Researcher: The target is N-alpha-acetyltransferase 40 from Gammaproteobacteria: MSFIPSNDFETSLNISEQLMLGYYQENDLEWKRQKRYELLATIEHFHITREGAVAGFFAYAFRERHLYLYDLQILPEYQSQGLGSSIMRHLMTVAESTPLKTIKLCVFKSNTAAYNFYMRLGFEFYEELNVVYRLIYRKA

The starting binder is a nanobody, numbered sequentially along its chain: QLQLVESGGGLVQAGGSMRLSCAASGSTGYAFWGWHRQAPGKQRELVAAITAKTTAYDDSVKGRFTISRDNTKNTVYLQMNSLKVEDTAVYYCARLEAGPSSKVYWGQGTQVTVSS

The two are predicted to dock like this:
């Protein structure tokens, strides 16, 4: 498995749309593909590859005093194989280059699987906002 | 194996400027470059970090230090202006390559001494 910097945002948006559009629709939120494309072009963006195939992607940026994880998606055929955990361990190392050594993210309240995934990794709930929970990881 | 080589340290008077460089001997994508420092009797601390598109700075150096990079030379820089005696430390460059590795590579360090 490799994490490869990529400017192929369309593949990542196709993946994100496949996995997340339903959550946007059930929460009465518009999926703004062009806005998301523009975001990916301004932040760190990596394809996750396994044996030459794109298995997913992740995107993040340094924001003031923390690492903010904007998106992490693994295609269904590659899920439950430890890829998500490997990416998050990598990002925990990247976050050590921030003043508070923290990672922040949002997860839909209705996305119980993602919430449980981050909680198992040591993330903590710190704020509820509209249709999302805001989670934080702090290095001990 | 990736090697990092710092250069540019030395002695400078307070209020002066200095530029550090760090070159990598490897050629893969990177997650970040960073500069850290360790003053006598203190723990190593973050000074600045840079990814492909964003930067982060410790509050003690904001407005005085600037991290930058030149990807064609596989090199990261730290421009240090308005230097203070408390900036005296060994400065280390750091790099995490892109990929599943969680290992940060460190340079050998370069001494920066700021005299009053």
């Amino acid at each position: 498995m490799s994490f490869i910097p990529s400017n192929d945002f369309e593949t990542s948006l196709n993946i994100s749309e496949q996995l997340m559009l339903g959550y946007y629709q059930e929460n009465d939120l518009e999926w703004k593909r062009q806005k998301r494309y523009e975001l990916l072009a301004t932040i760190e963006h990596f394809h996750i590859t396994r044996e030459g195939a794109v298995a997913g992607f992740f995107a993040y940026a340094f924001r003031e005093r923390h690492l903010y994880l904007y998106d992490l998606q693994i295609l269904p055929e590659y899920q439950s194989q430890g890829l998500g955990s490997s990416i998050m361990r990598h990002l925990m190392t990247v976050a050590e280059s921030t003043p508070l050594k923290t990672i922040k993210l949002c997860v839909f309240k209705s996305n119980t699987a993602a919430y449980n995934f981050y909680m198992r990794l040591g993330f903590e709930f710190y704020e509820e906002l509209n249709v999302v929970y805001r989670l934080i990881y702090r290095k001990a | 194996q990736l090697q990092l080589v710092e250069s540019g340290g030395g002695l400078v008077q307070a209020g002066g400027s200095m530029r550090l460089s760090c070159a990598a001997s490897g050629s893969t994508g990177y997650a970040f470059w960073g500069w850290h420092r360790q003053a006598p009797g203190k723990q190593r601390e973050l000074v600045a970090a840079i990814t492909a598109k964003t930067t982060a700075y410790d509050d003690s150096v904001k407005g005085r230090f600037t991290i930058s990079r030149d990807n064609t030379k596989n090199t990261v820089y730290l421009q240090m202006n308005s230097l203070k005696v408390e900036d005296t430390a060994v400065y280390y460059c750091a790099r995490l390559e892109a990929g599943p590795s969680s290992k940060v590579y460190w340079g050998q360090g370069t001494q920066v001494t700021v005299s009053s």

Modeller: All structures and outcomes here are computed predictions, untested by experiment.

Researcher: Say we engineer A49Y, A52R and G99L into the binder. Gain, loss, or no real change in predicted binding?

Modeller: A predicted loss. Originally, binder A49 only grazes the target, while A52 and G99 make backbone hydrogen bonds to target E44 and H90, respectively. With three larger side chains, the candidate cannot be placed reliably, so contacts cannot identify the cause.

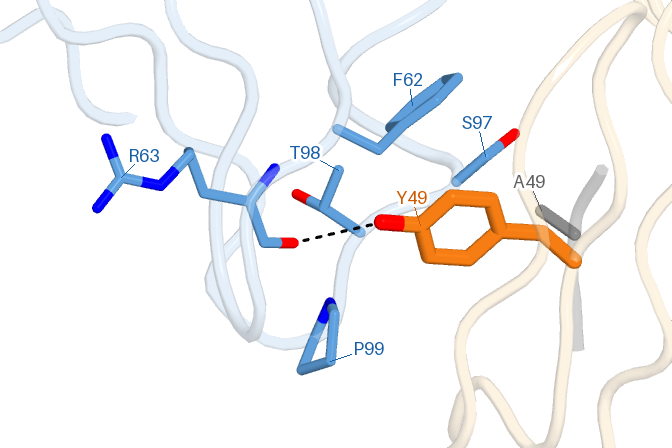
A49Y near target F62 and S97, with the old side chain gray, the new one orange and target residues blue. Each close-up shows one of several predicted models, with close polar atoms joined by dashes; the text follows the consensus of the predictions, so the two can differ.

Researcher: Does G99S weaken binding?

Modeller: No, it is predicted to strengthen it greatly, and this becomes the running best. Serine keeps the backbone bond to target H90. Binder Y30 gains packing against target P5 and F46, binder F32 trades target S97 for F46, and binder L96 leaves target H90. Being less flexible than glycine, serine may steady the CDR3 loop.

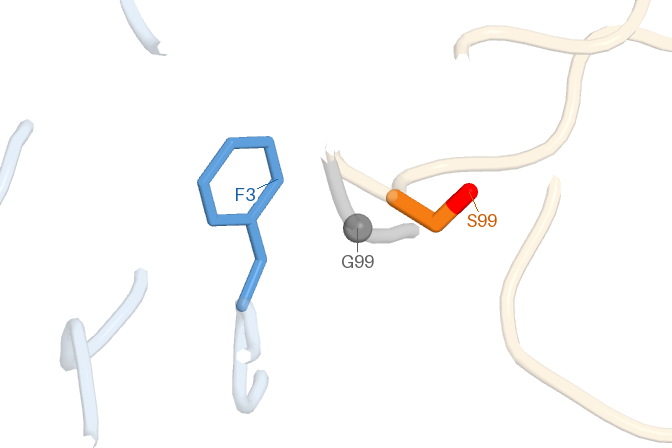
G99S beside target F3.

Researcher: Would the candidate with T51G, A52E and A98V bind more weakly than the running best, or more strongly?

Modeller: Probably neither; they are predicted to be roughly equal, so it is set aside. Valine extends alanine's contact with target F46 to F3 and H90, though binder Y30 loses F46. Glycine gives up threonine's packing and its hydrogen bond to target E44, which binder T54 now bonds instead. These changes may offset each other.

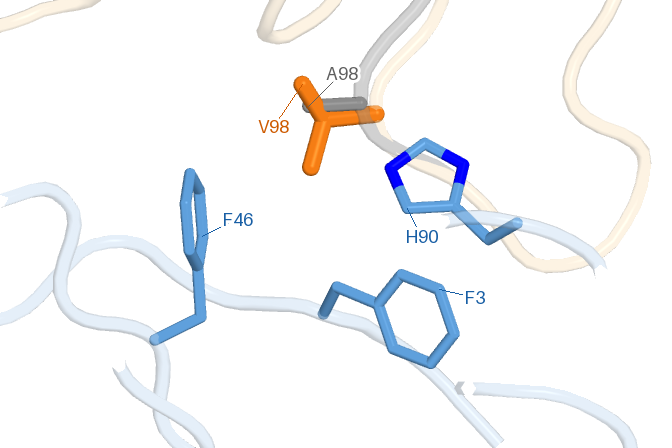
A98V with target F3, F46 and H90.

Researcher: True or false: F32I, A49M and A98F together make a weaker binder.

Modeller: True, far weaker by prediction. In the running best, binder F32 rests against target F46, Y60 and V94, binder A49 against target F62 and S97, and binder A98 against target F46. Methionine and phenylalanine might crowd the alanine sites, but no dependable bound structure emerges to show it.

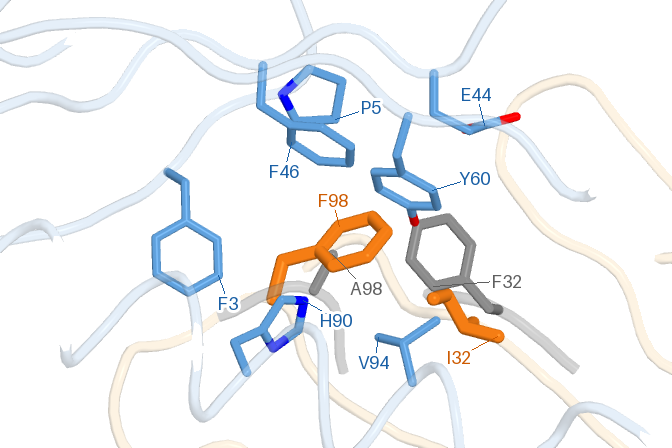
A98F and F32I among target F3, F46, Y60 and V94.

Researcher: Say we introduce A49T, A52N and S99V. Gain, loss, or no real change?

Modeller: A large predicted loss. Threonine adds a hydrogen bond to the backbone of target S97, and asparagine keeps the backbone bond to target E44. Valine meets target F3 and F46 but loses the bond to H90, while binder F32, L96 and A98 each shed a contact. CDR3 may be displaced, though no single replacement can be blamed.

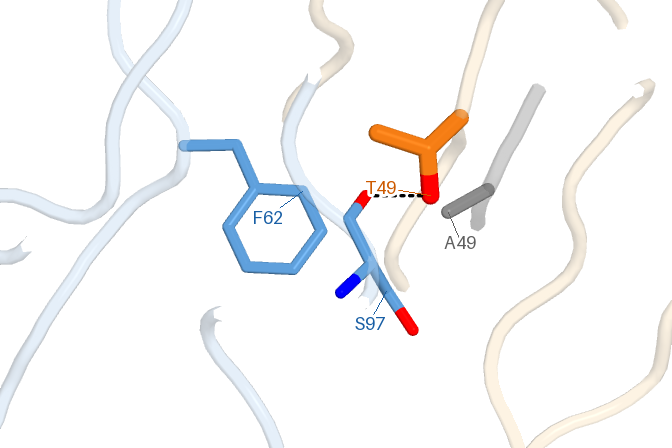
A49T beside target F62 and S97.

Researcher: Does A52E alone weaken binding?

Modeller: No, predicted binding looks unaffected, and alanine stays. Both residues bond to target E44 through their backbone, which may explain why even a negative side chain is tolerated.

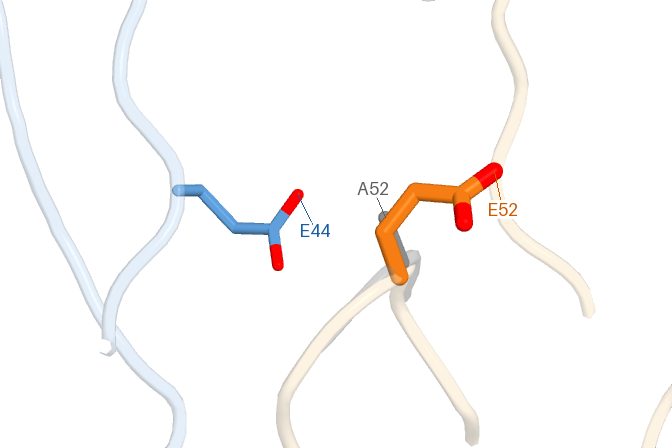
A52E beside target E44.

Researcher: Would Y30P with A98V bind more weakly than the running best, or more strongly?

Modeller: More weakly, the prediction says. Valine again reaches target F3, F46 and H90. Proline keeps target P5 but loses tyrosine's contact with F46 and hydrogen bond to E44. In this setting, those losses may outweigh the added packing.

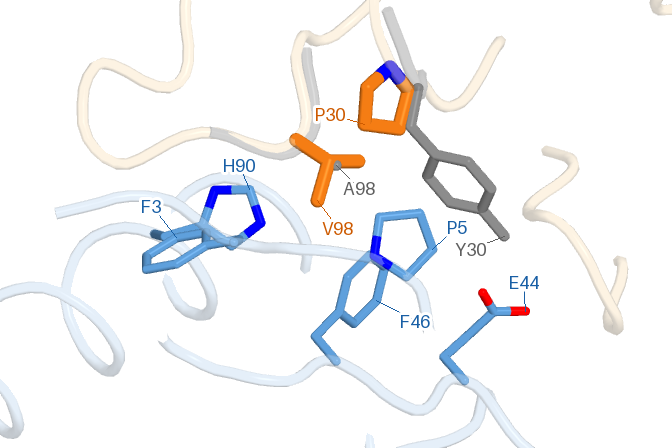
A98V and Y30P with target F3, P5, E44, F46 and H90.

Researcher: True or false: A98N makes a weaker binder.

Modeller: True, it is predicted to be much weaker. Asparagine retains target F46 and adds a hydrogen bond to H90, but binder Y30 loses target F46 and binder P100 loses target M1. One bond probably cannot repay stripping water from an amide in this aromatic patch.

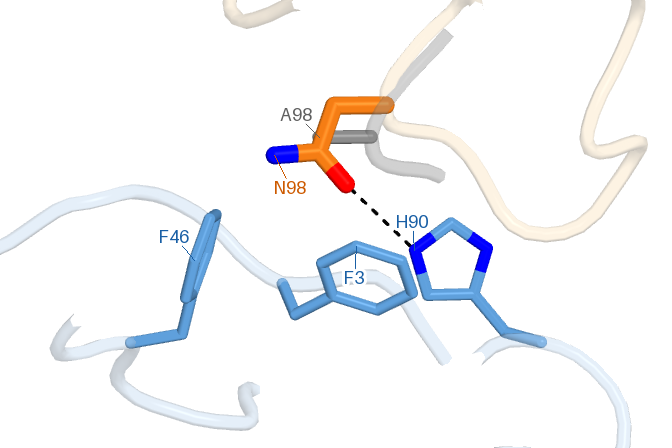
A98N among target F3, F46 and H90.

Researcher: Say we put in S102Y. Gain, loss, or no real change?

Modeller: A computed loss. Serine hydrogen-bonds to target H90 and sits against T93, whereas tyrosine loses the bond and only brushes T93. Contacts elsewhere shift both ways. A small polar group seems to fit this helix surface better.

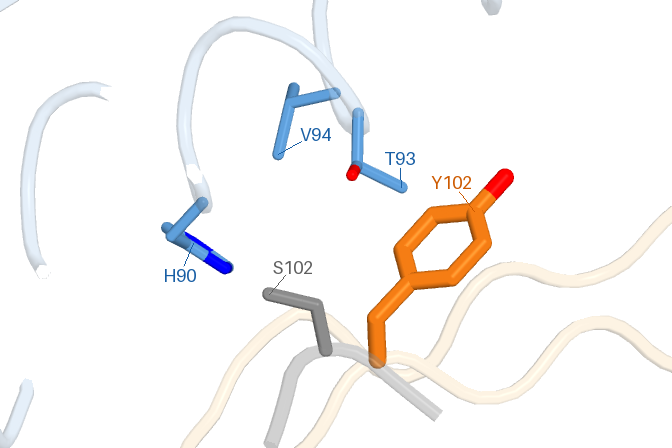
S102Y near target H90, T93 and V94.

Researcher: Does K53S weaken binding?

Modeller: Yes, predicted binding falls sharply. This CDR2 lysine lies along target T42 and I43 and bonds to the backbones of A41 and I43. Serine adds a bond to target E44 but loses both of those, probably for lack of reach. Binder T54 also loses its hold on target A61 and F62.

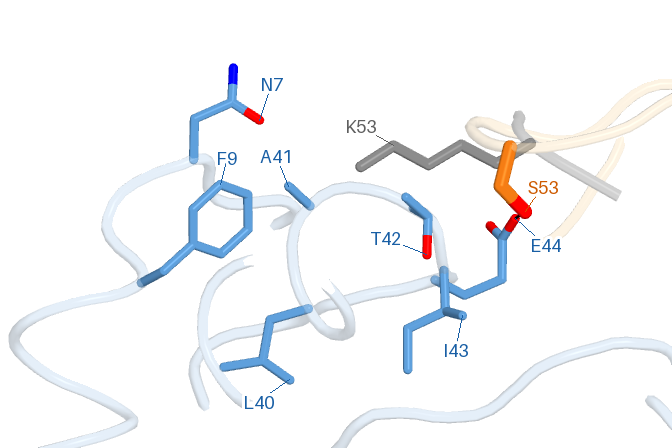
K53S beside target A41, T42, I43 and E44.

Researcher: Would F32V, T51G and A98V together bind more weakly than the running best, or more strongly?

Modeller: More strongly, by prediction, and all three are carried forward. Binder position 32 moves from target F46, Y60 and V94 to F62, while binder V98 covers target F3, F46 and H90. With glycine at 51, binder T54 again takes over bonding to target E44. The smaller residue at 32 may complement the larger one at 98.

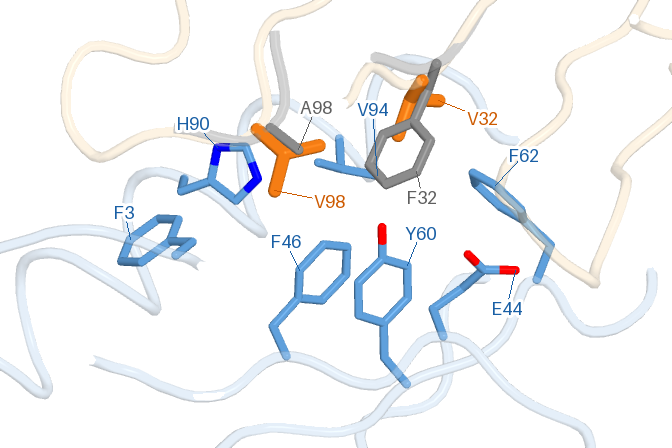
F32V and A98V with target F3, F46, F62 and H90.

Researcher: True or false: adding A52E now makes a weaker binder.

Modeller: False; modelled binding barely shifts, and it is not kept. The backbone bond to target E44 persists, although binder Y30 loses target F46. Only F32V separates this candidate from the earlier one with T51G, A52E and A98V, suggesting that it helps in this company.

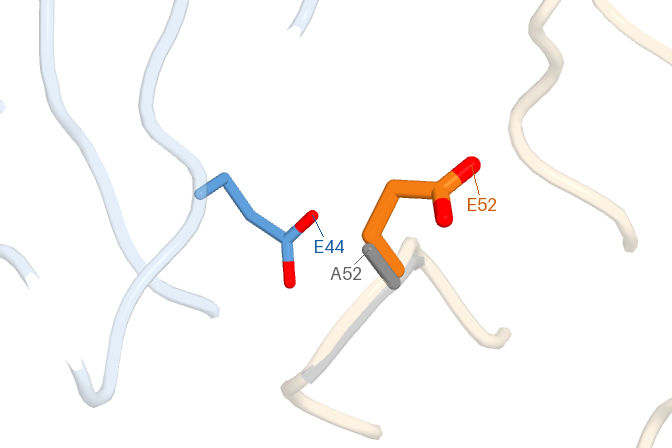
A52E next to target E44.

Researcher: Say we engineer in L96Y, S99K and P100D. Gain, loss, or no real change?

Modeller: A large loss is expected. Tyrosine swaps leucine's packing against target T93 and V94 for S97. Neither charged residue finds a lasting partner, so serine's backbone bond to target H90 and proline's contacts with target M1 and F3 disappear. Binder S102 loses its H90 bond too. Together, the replacements seem to disrupt the fit of CDR3.

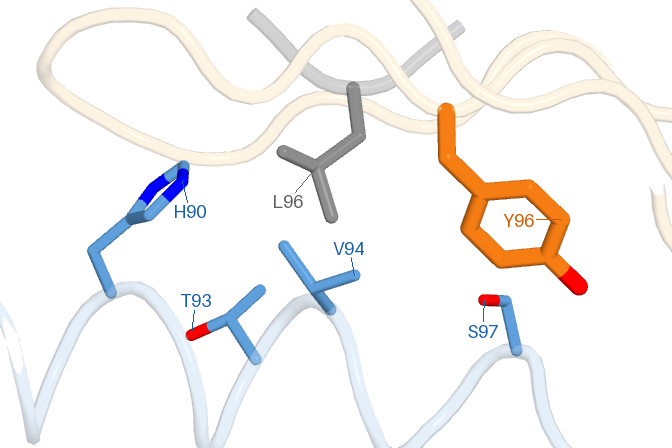
L96Y near target T93, V94 and S97.

Researcher: Do Y30P, A52Q and L96V weaken binding?

Modeller: No, computed binding looks unchanged, and the running best stands. Proline loses target F46 and E44, and the shorter valine hardly reaches target T93 and V94. Perhaps in compensation, glutamine meets target F46 and binder V32 picks up target V94.

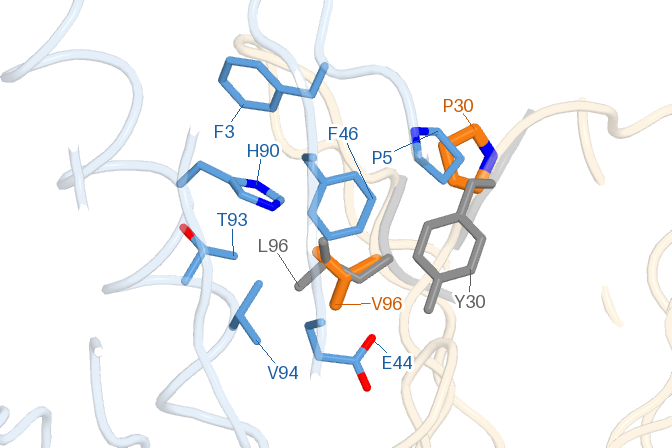
Y30P and L96V with target P5, F46, T93 and V94.

Researcher: Would the Y30F candidate bind more weakly, or more strongly?

Modeller: Probably neither; the predictions are about level, so tyrosine stays. The ring still lies against target P5 and F46, and the lost hydroxyl bond to target E44 appears dispensable.

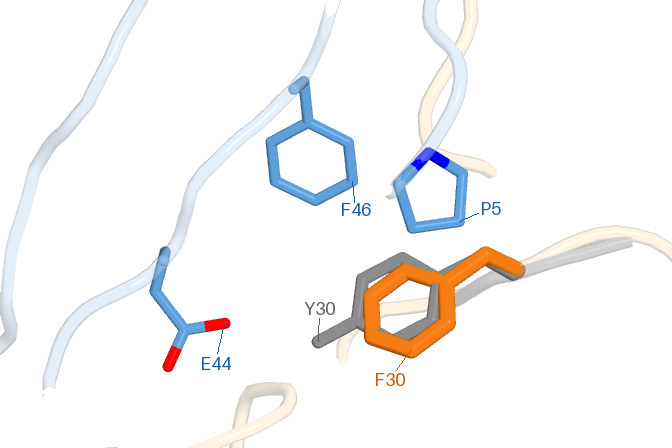
Y30F beside target P5, E44 and F46.

Researcher: True or false: Y30N with V98I makes a weaker binder.

Modeller: False; predicted binding hardly moves, and neither is retained. Asparagine keeps only target P5, and isoleucine holds target F3 and F46 but not H90. New contacts may compensate: binder D58 meets target P99, and binder K62 forms a salt bridge with target E64.

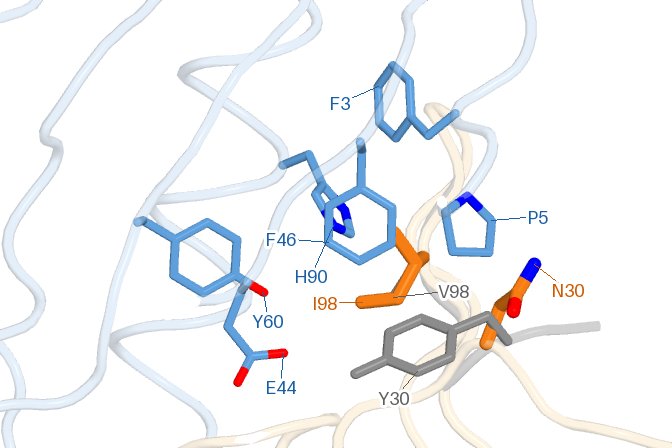
V98I and Y30N among target F3, P5, F46 and H90.

Researcher: Say we introduce Y30E and V104K. Gain, loss, or no real change?

Modeller: A predicted gain, and both are kept. Glutamate preserves packing against target P5 and F46 without the bond to E44. Where valine only skims target T93, the longer lysine hydrogen-bonds to target S97. Binder V32 and D58 also gain target V94 and P99, respectively. Neither replacement appears alone, so the credit cannot be divided.

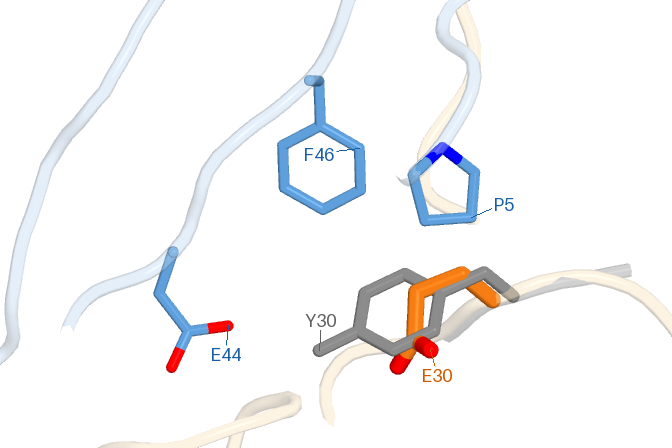
Y30E beside target P5, E44 and F46.

Researcher: Which design is best overall?

Modeller: The one carrying Y30E, F32V, T51G, A98V, G99S and V104K, which has a confidently modelled interface and is predicted to bind far better than the start: QLQLVESGGGLVQAGGSMRLSCAASGSTGEAVWGWHRQAPGKQRELVAAIGAKTTAYDDSVKGRFTISRDNTKNTVYLQMNSLKVEDTAVYYCARLEVSPSSKKYWGQGTQVTVSS

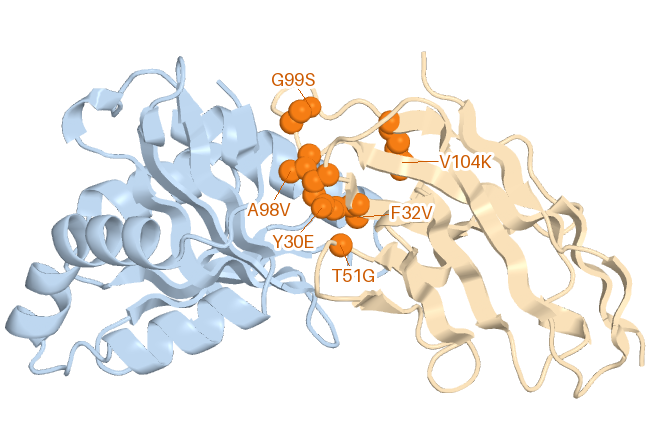
The final complex, with the target pale blue, the binder pale orange and side chains that differ from the start as orange spheres.

Researcher: What does this target want from a binder?

Modeller: In CDR3, the predictions favor a branched hydrophobic residue at 98 against target F3 and F46, with serines at 99 and 102 bonding to target H90. The favored design keeps binder P100 against target M1 and F3, and binder L96 against target T93 and V94.

In CDR2, they favor a long lysine at 53 reaching the backbone of target A41, with binder T54 bonding to target E44 and F62. Binder V32 and G51 do well alongside V98, as does the pair E30 and K104. Position 52 bonds through its backbone and tolerates some variety, as does position 30 in that improved setting.

The predictions argue against asparagine at binder position 98, tyrosine at 102 and serine at 53. Combinations that enlarge binder A49 or put charges at 99 and 100 also fare poorly, though the individual causes remain unresolved.